# Side-chain replacements in a nanobody against an archaeal sulfur carrier

The target is the sulfur carrier subunit of molybdopterin synthase from Euryarchaeota, a small protein that delivers sulfur during molybdenum cofactor biosynthesis.

Target sequence: MKITIICYARFRDIFGEETPVDLPESASILDAVRNLASTAGSDAELLLNSEGLIQEYVMMVYQGTRILPAEAGSITLTDGETITLFPPVSGG

The binder is a nanobody (VHH) of 116 residues, with this starting sequence: QLQLVESGGGLVQAGGSMRLSCAASGSIIGYLMGWHRQAPGKQRELVAAIIFDSTDYDDSVKGRFTISRDNTKNTVYLQMNSLKVEDTAVYYCARIVGVSLKLDYWGQGTQVTVSS

Modelled complex:
């Protein structure tokens, strides 16, 4: 199953704008983000906490709609889908 | 199906302000919407994104540009303050649903020219 992870702003510079990810059938959004993080070295901590869960500040969009990081493990992906990640709004 | 029409561009002096509008042909509720720009000789880049009340900005415009929306008018706005010559570009409104070069609903764009 092939998924594309789309990153914007600073995440684009760190993780790539469009990253294809190969996943097992019925993989979750959390599985997709963990796969991206596995190739990011020390930058993985920007996406995942020490428990391997998505950092609460990561803004996530799936099917054009914002989802919460806590929901990522319960959302099953299908072939050809995308997930979008971007950093939160920062104070000036 | 969704059509987007940008307006509000033009010529402005450096330090000035301008507000762009993106009128959608239908509801934008629940959509990730973005303003992008393309300067001469450069790649198209994301400027700002909005979904519901959550927003994000490129570092180059943070603190100067504000994205907002009016769901009753199906319109997304980009308020641009403290404009610089470097902000000169064609500005595009788009629904962000996939890979950036495959964005599904681009308008024709609106030219913003910032003079020194």
């Amino acid at each position: 199953m092939k998924i594309t992870i789309i990153c914007y702003a600073r995440f684009r510079d760190i993780f790539g704008e469009e990253t294809p990810v190969d996943l097992p059938e019925s993989a979750s959004i959390l599985d997709a983000v963990r796969n991206l993080a596995s190739t990011a070295g020390s930058d993985a901590e920007l996406l995942l906490n020490s428990e391997g869960l998505i950092q609460e500040y990561v803004m996530m969009v799936y099917q054009g709609t914002r989802i919460l990081p806590a929901e990522a493990g319960s959302i099953t992906l299908t072939d050809g889908e995308t997930i979008t990640l971007f950093p939160p709004v920062s104070g000036g | 199906q969704l059509q987007l029409v940008e307006s509000g561009g033009g010529l402005v002096q450096a330090g000035g302000s301008m507000r762009l509008s993106c009128a959608a042909s239908g509801s934008i509720i629940g959509y990730l919407m973005g303003w992008h720009r393309q300067a001469p000789g450069k790649q198209r880049e994301l400027v700002a994104a909005i979904i519901f009340d959550s927003t994000d900005y490129d570092d180059s415009v943070k603190g100067r540009f504000t994205i907002s929306r009016d769901n009753t008018k199906n319109t997304v706005y980009l308020q641009m303050n403290s404009l610089k010559v470097e902000d000169t570009a064609v500005y595009y409104c788009a629904r962000i649903v996939g890979v950036s070069l495959k964005l599904d609903y681009w308008g024709q764009g609106t030219q913003v020219t910032v003079s020194s």

The site on the target includes the hydrophobic strand residues Met59, Val61 and Phe86, the loop from Gln63 to Arg66, loop residues Tyr8 and Ala9, and helical Arg12. Further strand positions include Thr4, Ile6, Glu18 and Thr82.

All structures and binding effects described here, however reasonable, are computed rather than measured. Numbering is sequential along each chain and follows no antibody scheme. Every replacement is in the nanobody, and each mutant is made from and compared with the current lead, the best design up to that point.

## 1. D56F

Predicted affinity decreases when D56F is made in CDR2, so the starting design remains the current lead. A small acidic side chain gives way to an aromatic ring, but neither design can be placed reliably on the target, and contacts cannot explain the difference.

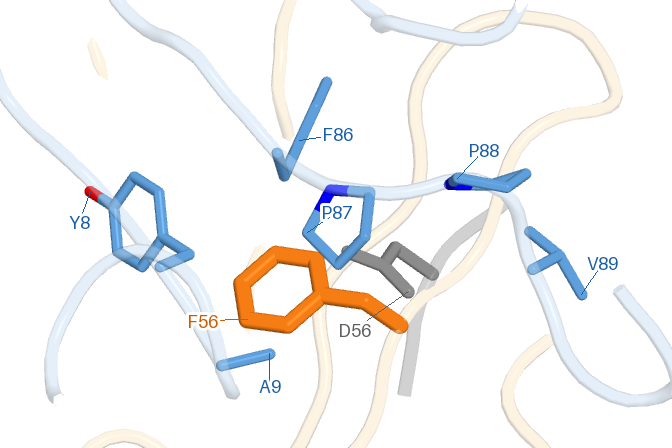
D56F near target Tyr8, Ala9 and Phe86, with the old side chain in gray, the new one in orange and target residues in blue. Here and below, any dashes link polar atoms that lie close in one sampled model; the text goes by what most predictions agree on, which may be fewer bonds.

## 2. Y31I

The CDR1 mutant Y31I scores far above the starting design and becomes the current lead. The nanobody now adopts a well-defined binding position, although Ile31 only grazes target Gly64. So slight a contact does not account for the gain. The smaller aliphatic side chain may let CDR1 settle against the target in a way that tyrosine hinders.

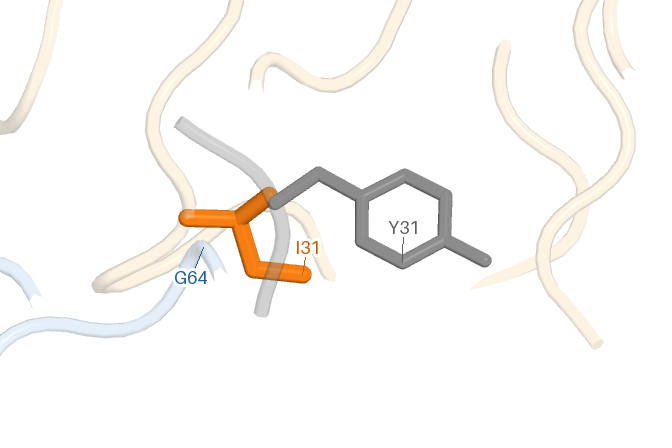
Y31I beside target Gly64.

## 3. S54M and D56F

Combining S54M and D56F in CDR2 is predicted to weaken binding greatly. In the current lead, Ser54 rests against target Phe86. Asp56 contacts target Tyr8 and Ala9, hydrogen-bonds to the Ala9 backbone and forms a salt bridge with Arg12. The mutant has no dependable placement. Phenylalanine cannot reproduce the polar interactions of aspartate, but either replacement could contribute to the loss, and neither is kept.

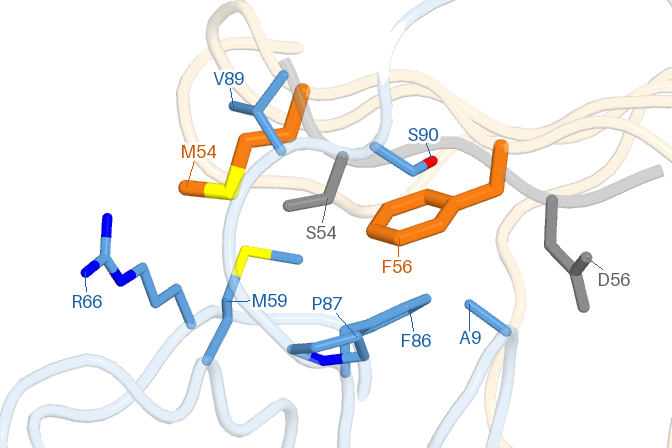
D56F and S54M, with target residues including Ala9, Met59, Phe86 and Val89.

## 4. D56K

Computed binding goes down sharply with D56K, and the binding position becomes uncertain. Lysine would bring a positive charge to where Asp56 pairs with target Arg12, and it cannot accept a hydrogen bond from the target's Ala9 backbone. This suggests that the carboxylate is an important anchor.

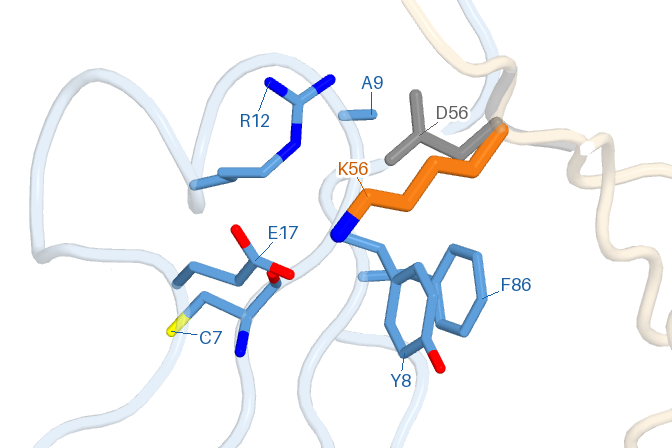
D56K superimposed on the current lead's pose, near target Tyr8, Ala9 and Arg12.

## 5. I51K

With I51K in CDR2, predicted affinity is much lower. Ile51 lies against target Met59, Val61, Arg66 and Phe86, whereas the mutant yields no reliable complex. The likely cost is that of burying a charge on a mostly hydrophobic patch, next to an arginine of the same sign.

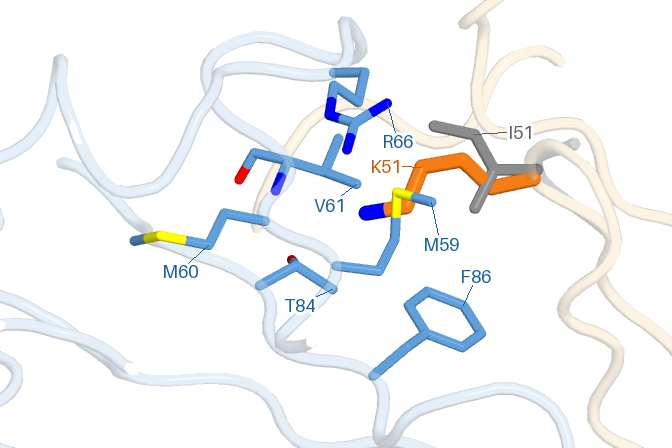
I51K overlaid on the current lead's pose, among target Met59, Val61, Arg66 and Phe86.

## 6. L32K

The CDR1 replacement L32K scores far below the current lead. Leu32 meets target Val61 and Phe86 with its side chain, while its backbone hydrogen-bonds to that of target Gly64. With lysine, the model finds no clear binding mode. The same hydrophobic patch appears to reject a positive charge from CDR1 as it does from CDR2.

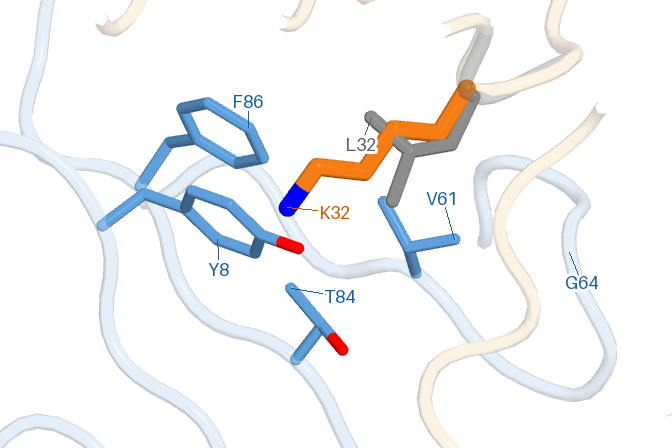
L32K placed on the current lead's pose, with target Val61, Gly64 and Phe86.

## 7. I51L

I51L is predicted to weaken binding. Leucine keeps the contacts with target Met59, Val61 and Phe86 but not Arg66. Elsewhere, binder Leu32 gains contact with target Tyr8, and binder Ser54 gains hydrogen bonds to the target backbone at Pro87 and Val89. However, Leu32 loses its backbone bond to target Gly64, and binder Phe52 parts from target Met59. Moving the side-chain branch outward by one carbon seems to shift the interface at a net cost.

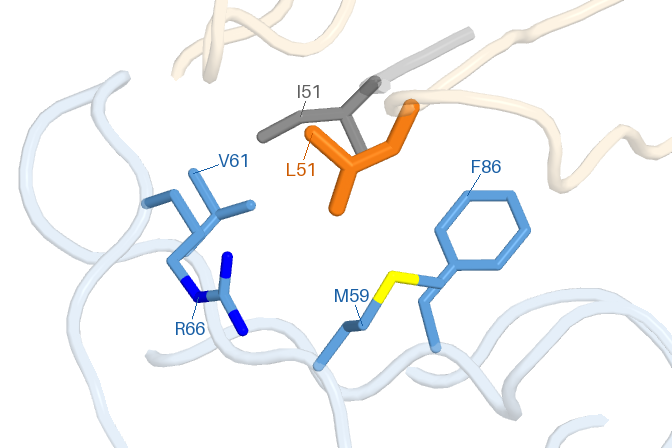
I51L with target Met59, Val61, Arg66 and Phe86.

## 8. I51V

Predicted affinity increases with I51V, which joins Y31I in the current lead. Valine also contacts target Met59, Val61 and Phe86 and gives up Arg66, so that lost contact alone is unlikely to explain the leucine result. Here the backbone bond to target Gly64 survives, and binder Ser54 gains contact with target Met59. A smaller residue that keeps isoleucine's beta branch may let CDR2 sit more snugly.

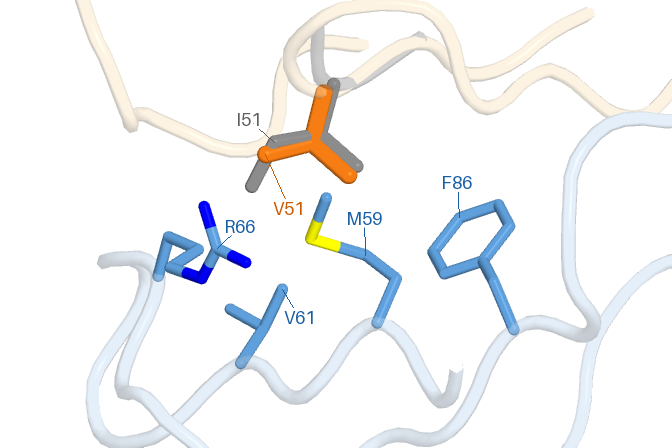
I51V with target Met59, Val61, Arg66 and Phe86.

## 9. V99L

V99L in CDR3 leaves predicted affinity essentially unchanged and is not carried forward. Val99 touches target Ile6 and Glu18, and leucine keeps both while also reaching Thr4. An added contact does not necessarily bring a benefit.

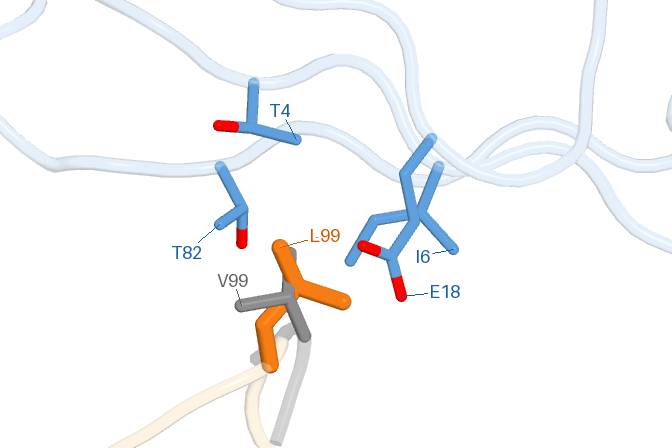
V99L near target Thr4, Ile6, Glu18 and Thr82.

## 10. S54M

When S54M is made alone, computed binding goes down steeply. Serine sits against target Met59 and Phe86, and methionine retains these while extending to Pro88 and Val89. The contacts offer no direct explanation, though the longer chain may crowd a position better suited to a small polar residue.

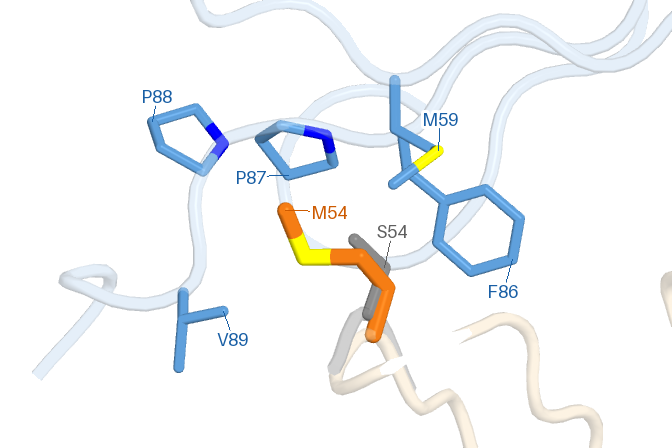
S54M beside target Met59, Phe86, Pro88 and Val89.

## 11. V97H

Predicted affinity is lower for the CDR3 mutant V97H. Both valine and histidine lean on target Gln63, so no change of partner accounts for the result. A compact nonpolar side chain may simply fit better than a polar ring.

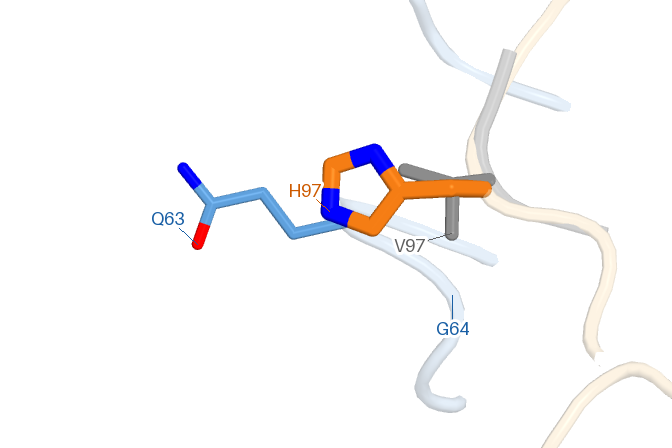
V97H next to target Gln63 and Gly64.

## 12. G30L

The mutant carrying G30L in CDR1 scores far below the current lead. Gly30 forms a main-chain hydrogen bond with the backbone of target Arg66, and with leucine the complex is no longer modelled with confidence. This close approach may depend on glycine's small size or conformational freedom.

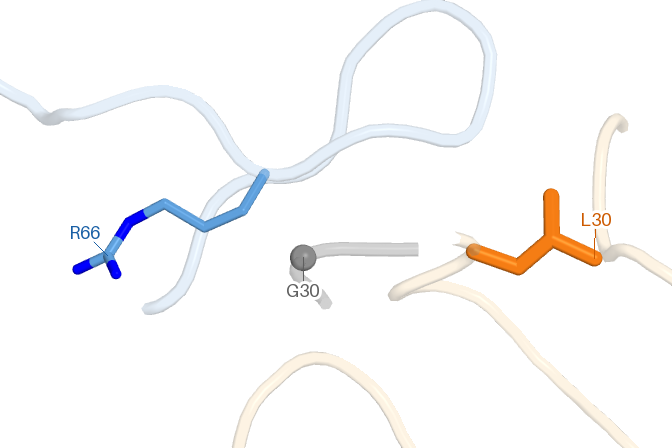
G30L superimposed on the current lead's pose, beside target Arg66.

## 13. L32W

L32W is predicted to weaken binding severely. The mutant lacks a trustworthy placement, whereas Leu32 fits against target Val61 and Phe86 and makes its backbone bond to Gly64. Tryptophan is largely hydrophobic but probably too bulky. Together with L32K, this suggests that both size and polarity matter here.

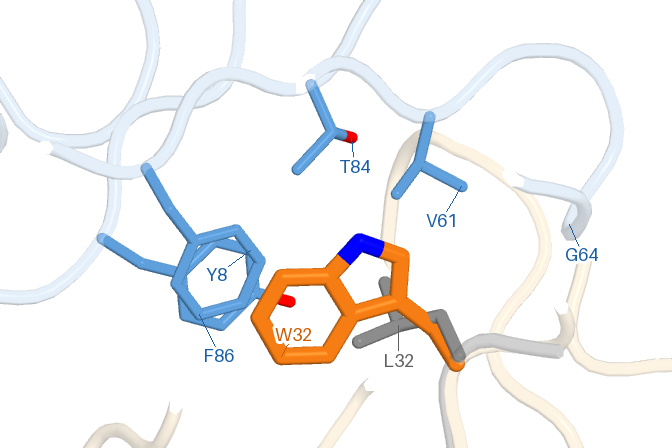
L32W overlaid on the current lead's pose, with target Tyr8, Val61, Gly64 and Phe86.

## 14. F52D and V99M

With F52D in CDR2 and V99M in CDR3, computed binding goes up, and both enter the current lead. Phe52 lies against target Met59 and Arg66, while aspartate keeps the Met59 contact and forms a salt bridge with Arg66. Met99 retains target Glu18 and exchanges Ile6 for Thr4, and binder Ile31 now meets target Thr65. The new charge pair is a plausible source of the gain, but neither replacement is tested alone, so neither can be credited.

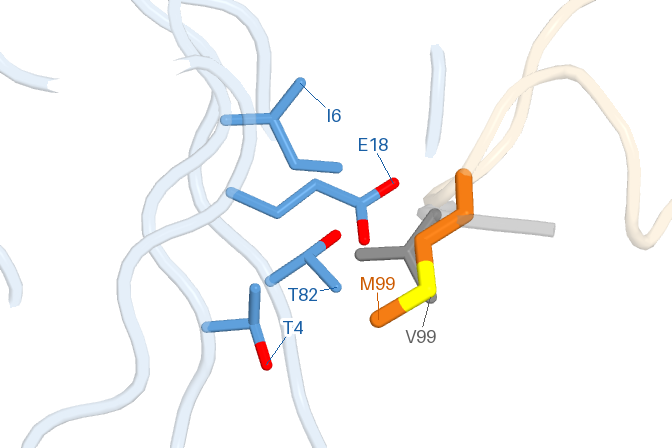
V99M with target Thr4, Ile6, Glu18 and Thr82.

## 15. G30N and G98L

Predicted affinity decreases greatly when G30N in CDR1 accompanies G98L in CDR3. Asn30 preserves the backbone bond to target Arg66 and adds contact with that residue. Leu98 presses against target Ile6 and Thr82, which glycine only brushes. Meanwhile, binder Arg95 loses contact with target Gly64, and binder Met99 loses target Thr4 and Glu18. The added bulk may displace CDR3, and the pair is not kept.

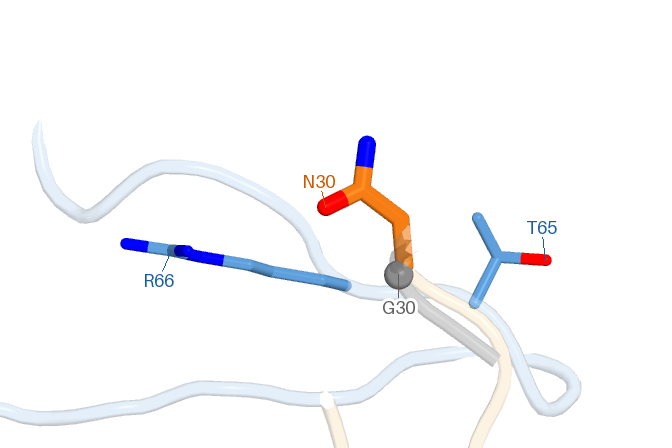
G30N beside target Thr65 and Arg66.

## 16. G30N and G98S

The pairing of G30N with G98S also scores far below the current lead. Asn30 behaves as before, and Ser98 only skims target Thr82. Binder Arg95 again loses target Gly64, and binder Met99 loses target Thr4. The shared asparagine may be responsible, or position 98 may tolerate no side chain, and these mutants cannot distinguish the two.

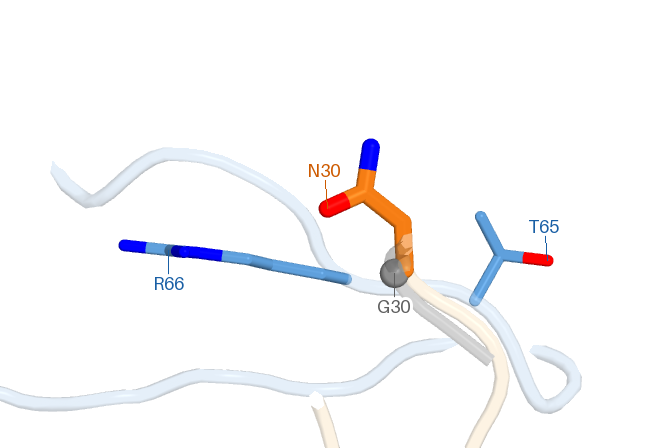
G30N in the mutant that also carries G98S, with target Thr65 and Arg66.

## What the target favors in a binder

The best design is mutant 14, which carries Y31I, I51V, F52D and V99M. Its predicted affinity is far higher than that of the starting design, and its interface is modelled with confidence.

Final sequence: QLQLVESGGGLVQAGGSMRLSCAASGSIIGILMGWHRQAPGKQRELVAAIVDDSTDYDDSVKGRFTISRDNTKNTVYLQMNSLKVEDTAVYYCARIVGMSLKLDYWGQGTQVTVSS

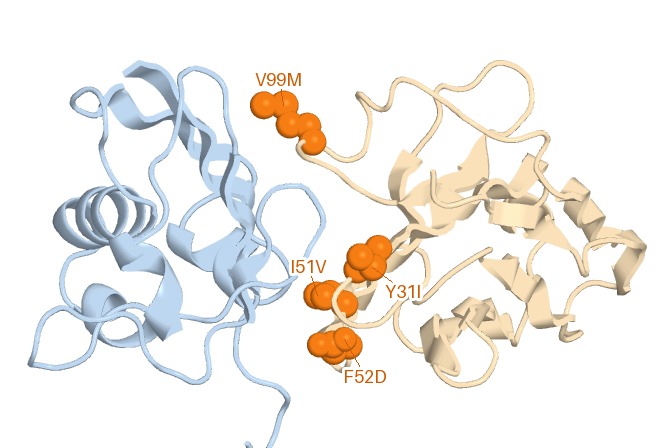
The final complex, with the target in pale blue, the nanobody in pale orange and side chains that differ from the start as orange spheres.

The predictions favor modest aliphatic side chains over the target's Met59, Val61 and Phe86. Leucine suits binder position 32, and at position 51 valine ranks above isoleucine, which ranks above leucine. At position 31, isoleucine is strongly preferred to tyrosine despite its limited contact.

Around this hydrophobic center, the favored design pairs acidic residues with the target's arginines. Binder Asp56 engages target Arg12 and the Ala9 backbone, and binder Asp52 engages target Arg66, although its benefit is seen only alongside Met99. The target's Gln63 to Arg66 loop is held by backbone hydrogen bonds from binder Gly30 and Leu32, hydrogen bonds from the unvaried Arg95, and contact with Val97. Binder position 99 appears to accept several nonpolar side chains.

The predictions disfavor lysine at binder positions 32, 51 and 56, tryptophan at 32, methionine in place of Ser54 and histidine at 97. They support keeping glycine at 30 and, less certainly, at 98. Across the series, a close fit that preserves backbone hydrogen bonds and charge pairs appears to count for more than extra contacts from larger side chains.